# Side-chain swaps in a nanobody against a DUF465 protein

A phenylalanine sits in a loop of the target, a DUF465 domain-containing protein from Sphingomonadales, beside a helical surface of leucines, polar groups and charged side chains.

Target sequence: MSEHGQDLHSLFPQATDRLHDLKLNDAHFRTLADRYHALLGEITPIEDGTAPASDERLEDLKKQRLALLDQIGTLIAAEPA

Starting nanobody: QVQLQESGGGLVQPGGSLRLSCAASGSGFHIVMMGWYRQVPGKERELVATINSDGTTRFADSARGRFTISRGNAKNTVYLQMNNLKPEDTAVYYCWSLYVLDPPSSTWGQGTQVTVSS

Structure prediction before any mutation:
Amino acid sequence: MSEHGQDLHSLFPQATDRLHDLKLNDAHFRTLADRYHALLGEITPIEDGTAPASDERLEDLKKQRLALLDQIGTLIAAEPA
Amino acid sequence: QVQLQESGGGLVQPGGSLRLSCAASGSGFHIVMMGWYRQVPGKERELVATINSDGTTRFADSARGRFTISRGNAKNTVYLQMNNLKPEDTAVYYCWSLYVLDPPSSTWGQGTQVTVSS
């Protein structure tokens, strides 16, 4: 995937250490991050025209991406215990 | 494209207070997170505080207890209330935001100077 501008490190520039810690230590974060990256892999080919999808399907995928970013942002912003 | 406009900086005496504001402008976007960073000349930009879309906040240790962060009613504005200011708080304060306008992106404001001096 060459979506470097949309990867989590690019979107959360202050959070490199926090993202690394979450990836190693938080199974819920790993699930969310994996689903986020899978969504990017599905959306990009549709927008590039190399994969078919209805406009409604594409918009649904983008809504899921937004929901995942909100959830990931909450985990990144949460105070460590 | 989202643009951030900071305001509220200025000169204040030690122990004083300032309130910084940052407004996001544009259309068709959703703000995931907004916040404030600060920079002293010759040093890297450092986190001060962030607030995400559900109201979850994070503070740098230097700000915890003295600063609060909040969002306006429309959720496109963020405020940093800075109390008990100290000379070491002197810096340029930058608004930052992560937003979705398709694709997701982040952006910085131009900065506002805060100077704490007697």

All structures and outcomes here are computed, and none is measured. Numbering runs sequentially along each chain.

That phenylalanine, target Phe12, initially meets binder Met33 and Leu98. The nanobody's CDR2 loop faces target Asp70, Thr74 and Ala77, while CDR3 reaches Leu11, Lys62 and Arg65. Each design is compared with the parent sequence, the best one so far.

## T56L and L98M

This variant, set against the starting sequence, is predicted to be a far stronger binder. In CDR3, Met98 keeps leucine's contacts with target Leu11 and Phe12 and adds Leu69, plausibly because its flexible chain reaches further across this hydrophobic patch. In CDR2, Leu56 only grazes the target, as threonine does. Neither swap is tested alone, and both carry forward.

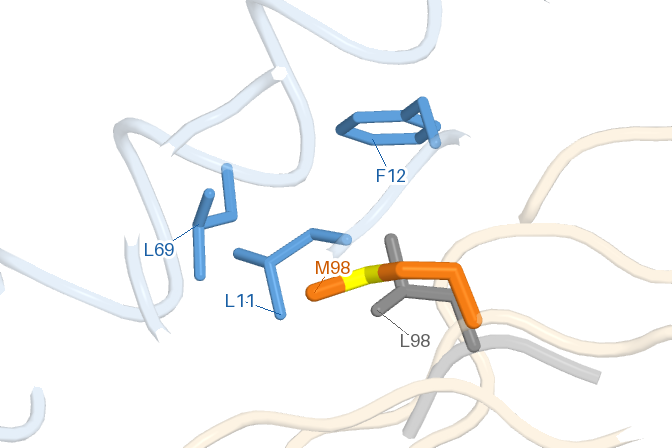
L98M is shown with the old side chain gray, the new one orange, and target Leu11, Phe12 and Leu69 blue. Here and below, any dashes link polar atoms that lie close in one sampled model; the description keeps to bonds found in a majority of the models.

## D54Y and R58G

As a result of these CDR2 swaps, predicted affinity decreases sharply. Tyr54 trades a hydrogen bond to target Thr74 for packing against Asp70. Gly58 gives up arginine's bond to the target's Ile76 backbone and most contact with Ala77. Binder His30 also loses its hold on Asp70, so several losses may contribute.

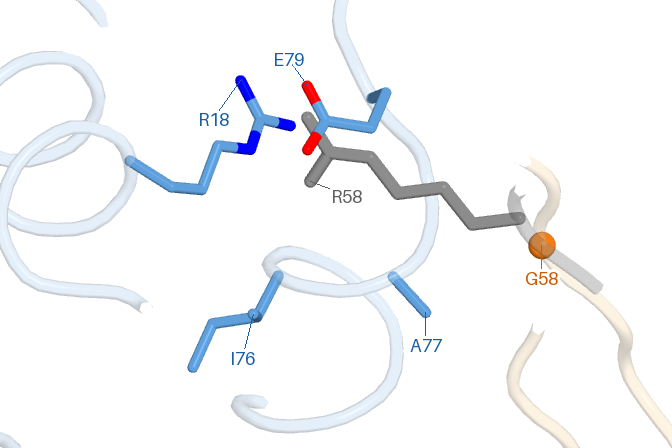
R58G appears with target Arg18, Ile76, Ala77 and Glu79.

## D102L and S105A

Put simply, these CDR3 swaps make the modelled binder stick far less tightly. Asp102 forms salt bridges with target Lys62 and Arg65, which uncharged leucine cannot replace. Position 105 only brushes target Leu11 either way, making the lost charge the likelier cause.

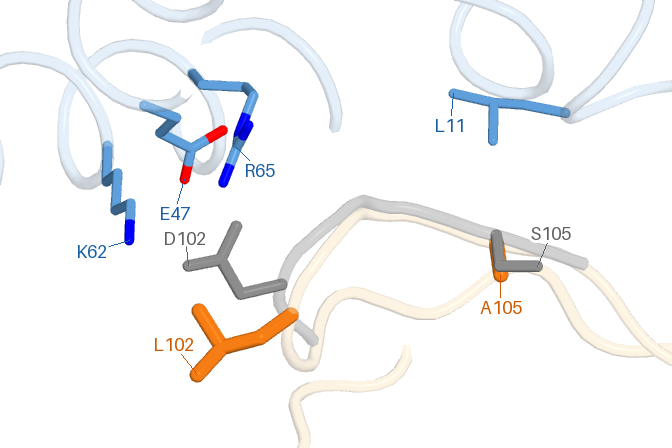
D102L and S105A appear with target Leu11, Glu47, Lys62 and Arg65.

## N52Y

With N52Y, predicted binding deteriorates greatly. Asn52 in CDR2 hydrogen-bonds to target Thr74 and rests against Ala77. The variant has no reliable modelled placement, so crowding of the helix by the large ring is only an inference.

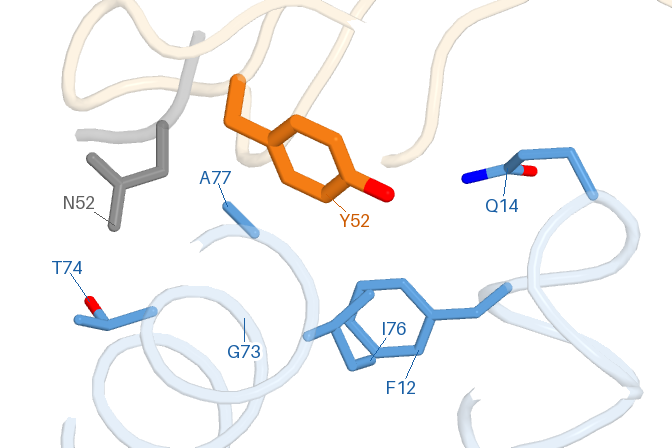
N52Y is drawn with target residues including Gly73, Thr74 and Ala77.

## S53Y and P104R

This variant is a far weaker predicted binder than the parent sequence. The swaps remove binder Ser53, which hydrogen-bonds to target Asp70, and Pro104, which nestles among target Gln6, Leu11, Arg65 and Leu69. Either replacement may be too bulky, but no dependable complex emerges to show which.

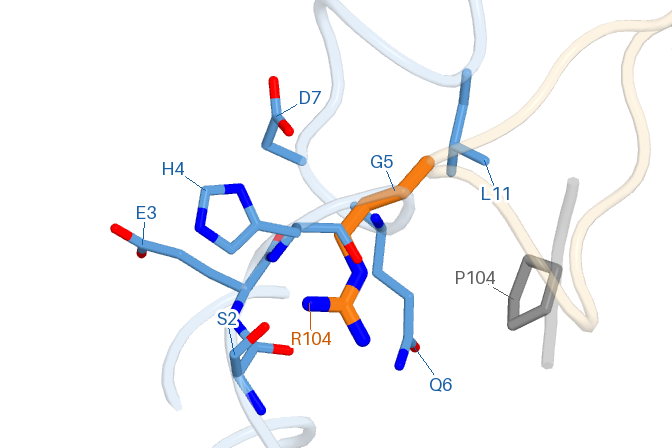
P104R, laid onto the earlier design's pose, appears with target Ser2 through Asp7 and Leu11.

## D102G and S106D

These CDR3 swaps lower the computed affinity. Gly102 makes a backbone hydrogen bond to target Arg65 but forfeits the salt bridges. Asp106 loses serine's bonds to the backbone of target Ser10 and Leu11, perhaps because a carboxylate cannot donate hydrogen bonds as a hydroxyl does.

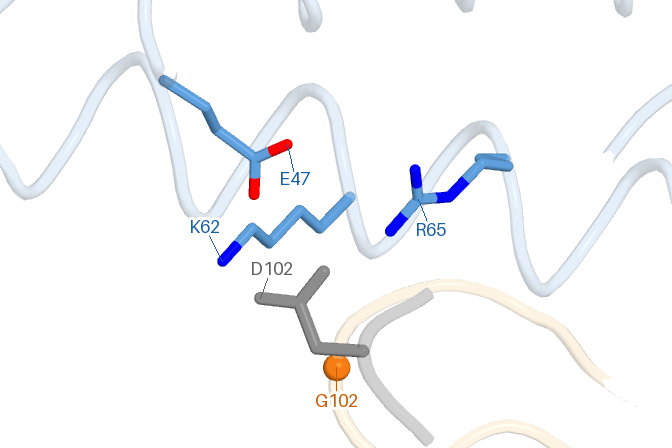
D102G appears with target Glu47, Lys62 and Arg65.

## R58N

R58N is expected to make the binder stick less tightly. Asparagine still lies against target Ala77 and bonds to its backbone instead of Ile76's. The swap removes a positive charge near target Arg18, yet arginine's reach apparently outweighs that repulsion.

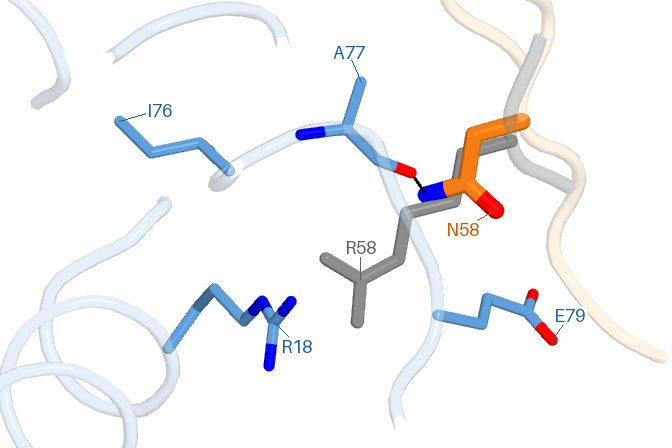
R58N is drawn with target Arg18, Ile76, Ala77 and Glu79.

## T57Y and R58N

With this CDR2 pair, modelled binding deteriorates steeply. Tyr57 only skims target Ala77, and Asn58 touches it without any backbone hydrogen bond. The loss exceeds that of R58N alone, suggesting that tyrosine adds a cost of its own.

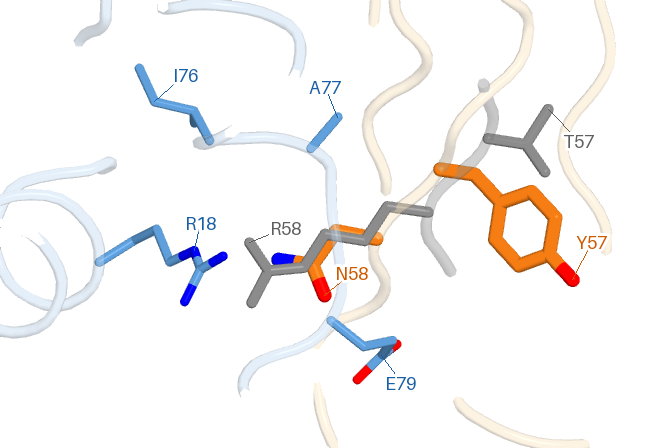
T57Y and R58N appear with target Arg18, Ile76, Ala77 and Glu79.

## F59L and P104I

This variant is predicted to bind far more weakly. In the parent sequence, binder Phe59 bonds through its backbone to target Glu79, and Pro104 fits against target Leu11 and Leu69. The variant cannot be placed reliably. Isoleucine is hydrophobic but lacks proline's loop-constraining ring, a possible cause that cannot be separated from F59L.

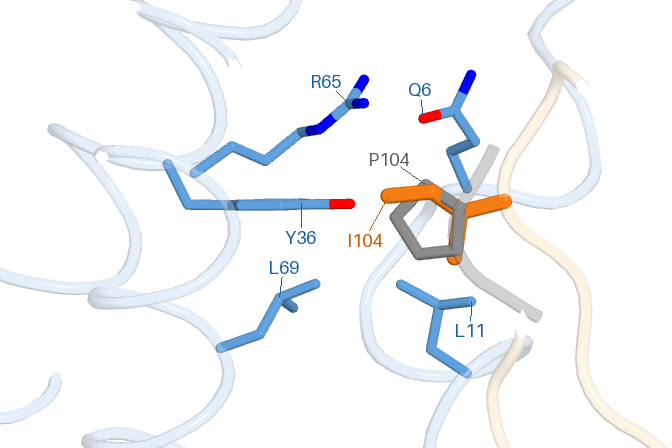
P104I appears with target Gln6, Leu11, Tyr36, Arg65 and Leu69.

## P103D

As a result of P103D, predicted affinity increases. This CDR3 position exchanges packing against target Gln6 for a salt bridge with Arg65. Binder Asp102 now meets Arg65 through a backbone hydrogen bond and keeps its bridge to target Lys62. Giving each positive residue its own carboxylate seems to outweigh repulsion from target Glu47. Asp103 joins the parent sequence.

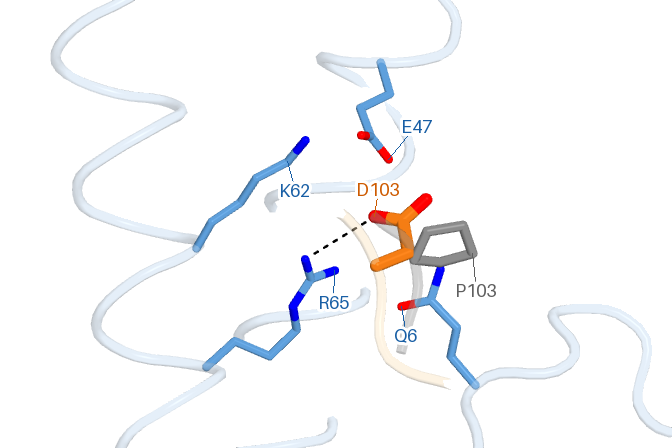
P103D is drawn with target Gln6, Glu47, Lys62 and Arg65.

## T57A

T57A makes the modelled binder stick less tightly. Threonine and alanine alike make only glancing contact with target Ala77 and Glu79, so the contacts do not explain the loss.

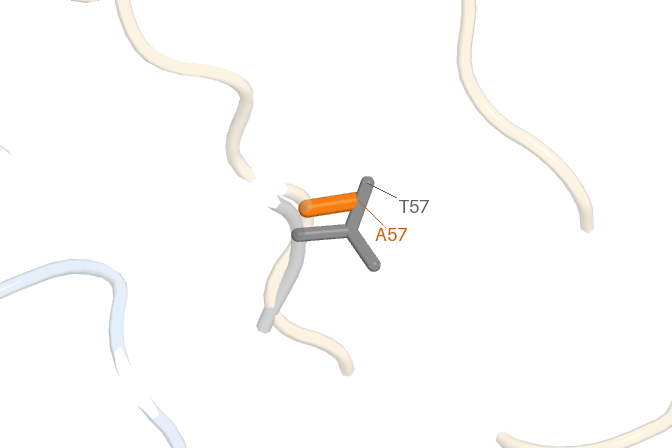
T57A appears with no target residue close enough to draw.

## T57E and M98Y

With these swaps, predicted binding falls far below that of the parent sequence. No trustworthy complex results. Tyrosine may fit poorly where binder Met98 meets target Leu11, Phe12 and Leu69, and Glu57 could be repelled by target Glu79.

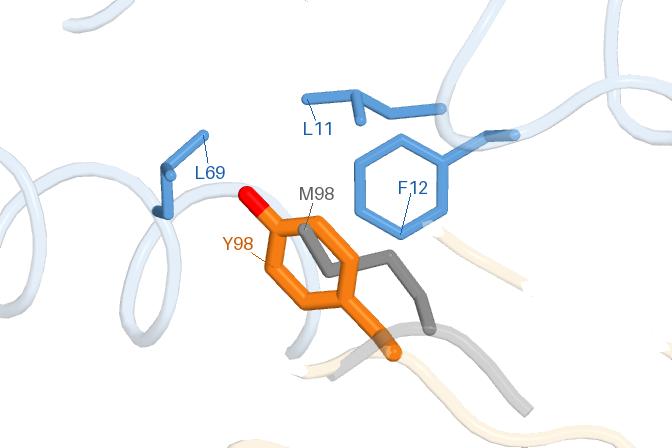
M98Y appears with target Leu11, Phe12 and Leu69.

## N52L and M98Q

This variant is a much weaker predicted binder, with no settled placement. Gln98 would bring a polar amide into the hydrophobic patch that methionine covers. Leu52 cannot reproduce asparagine's hydrogen bond to target Thr74 and may crowd the helix. Either swap could be responsible.

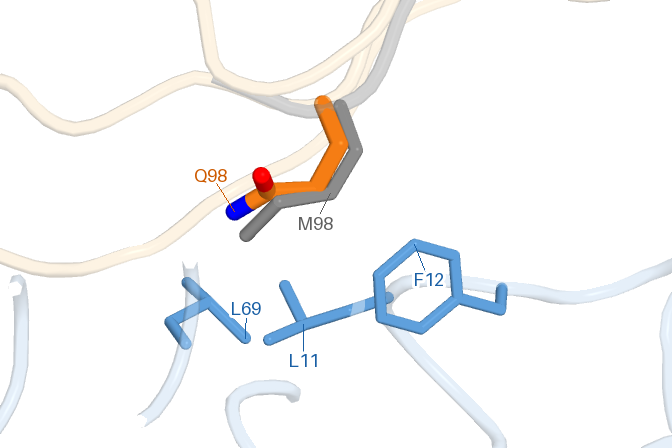
M98Q is drawn with target Leu11, Phe12 and Leu69.

## L56A and D103Y

Computed affinity decreases with these swaps. Binder Leu56 by now leans on target Ala77 and Ala78, which the shorter alanine hardly reaches. Tyr103 loses the salt bridge to target Arg65, and binder Asp102 loses its own to Lys62, so both packing and charge pairing suffer.

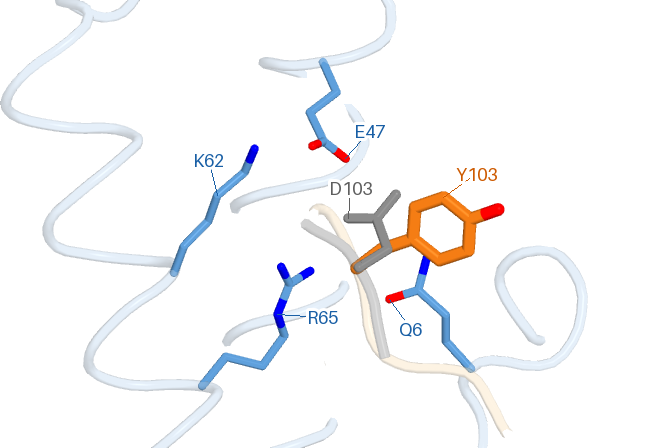
D103Y appears with target Gln6, Glu47, Lys62 and Arg65.

## D102W and D103W

Put simply, the two tryptophans are expected to make the binder stick far less tightly. The salt bridges to target Lys62 and Arg65 vanish, although the backbone bond from position 102 survives. The rings gain little packing, suggesting that this patch rewards charge over bulk.

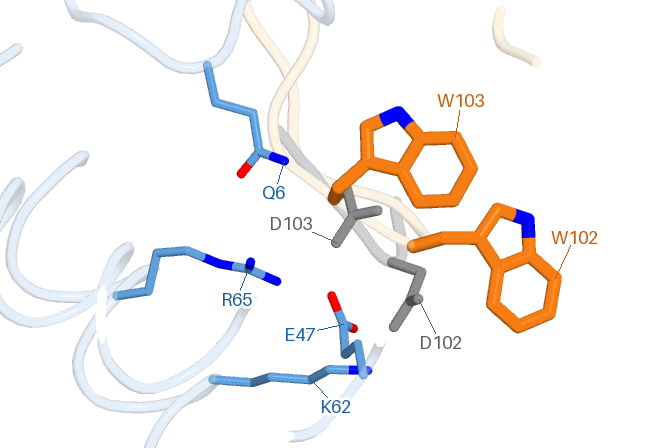
D102W and D103W appear with target Gln6, Glu47, Lys62 and Arg65.

## T50V and N52S

With these CDR2 swaps, predicted binding improves over the parent sequence. Val50 packs against target Ala77, whereas threonine has no steady contact. Ser52 gives up the hydrogen bond to target Thr74, while binder Asp54 gains packing against Thr74, and Arg58 against target Pro80. A small residue at 52 may let the loop settle closer, though neither swap is isolated. Both carry forward.

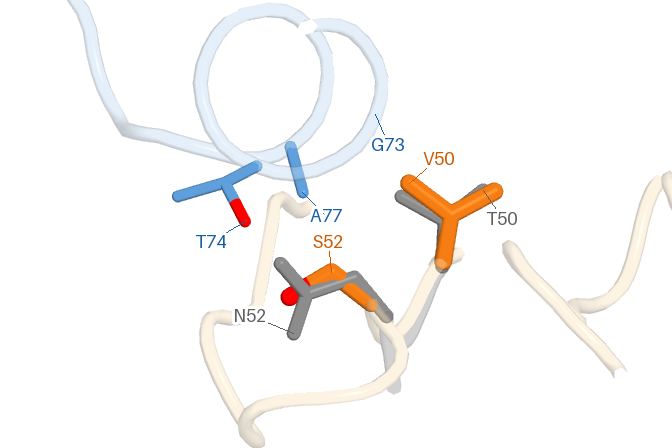
T50V and N52S are drawn with target Gly73, Thr74 and Ala77.

## D54S

The D54S variant is predicted to be a roughly equivalent binder. Serine keeps the hydrogen bond to target Thr74 while losing the packing there, suggesting that negative charge is dispensable at this position. The parent sequence retains Asp54.

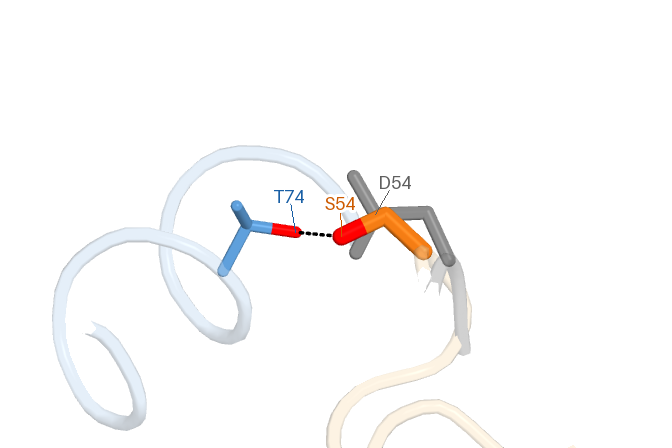
D54S appears with target Thr74.

## R58M

As a result of R58M, predicted affinity decreases. Arg58 now lies against target Arg18, Ala77, Glu79 and Pro80 and hydrogen-bonds to the backbone of Ala77 and Ala78. Methionine makes only faint contact, and binder Val50 and Leu56 lose packing too. Length without arginine's polar tip appears insufficient.

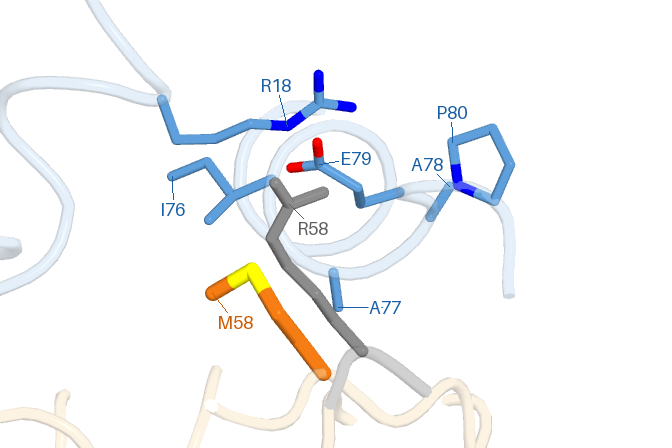
R58M appears with target Arg18 and Ile76 through Pro80.

## What the target favors

The best design carries T50V, N52S, T56L, L98M and P103D. Its interface is confidently modelled, and its predicted binding far exceeds that of the start.

Final sequence: QVQLQESGGGLVQPGGSLRLSCAASGSGFHIVMMGWYRQVPGKERELVAVISSDGLTRFADSARGRFTISRGNAKNTVYLQMNNLKPEDTAVYYCWSMYVLDDPSSTWGQGTQVTVSS

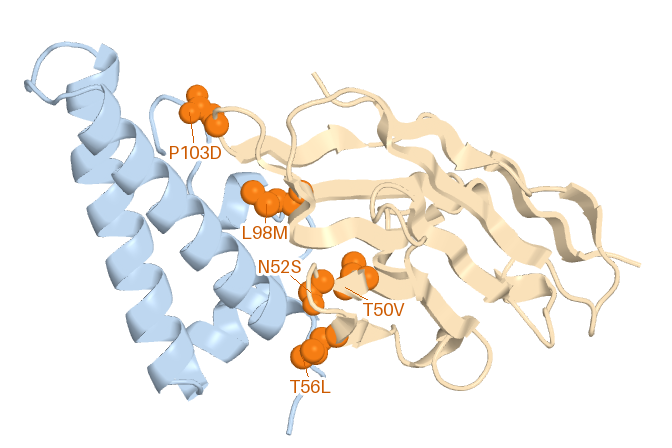
The final complex shows the target in pale blue, the binder in pale orange, and side chains changed from the start as orange spheres.

In the binder's CDR3, the predictions favor flexible, nonpolar methionine at 98 against target Leu11, Phe12 and Leu69, proline at 104, and aspartates at 102 and 103 facing target Lys62 and Arg65. In CDR2, they favor arginine at 58 to reach the target's backbone, threonine at 57, aliphatic residues at 50 and 56, a small residue at 52, and compact hydrogen-bonding side chains at 53 and 54 for target Asp70 and Thr74.

The predictions disfavor neutralizing the acidic pair, replacing Arg58 or Pro104, putting aromatic rings at 52 to 54, and placing tyrosine or glutamine at 98. Much of this rests on paired swaps, and the most direct evidence concerns binder positions 52, 54, 57, 58 and 103.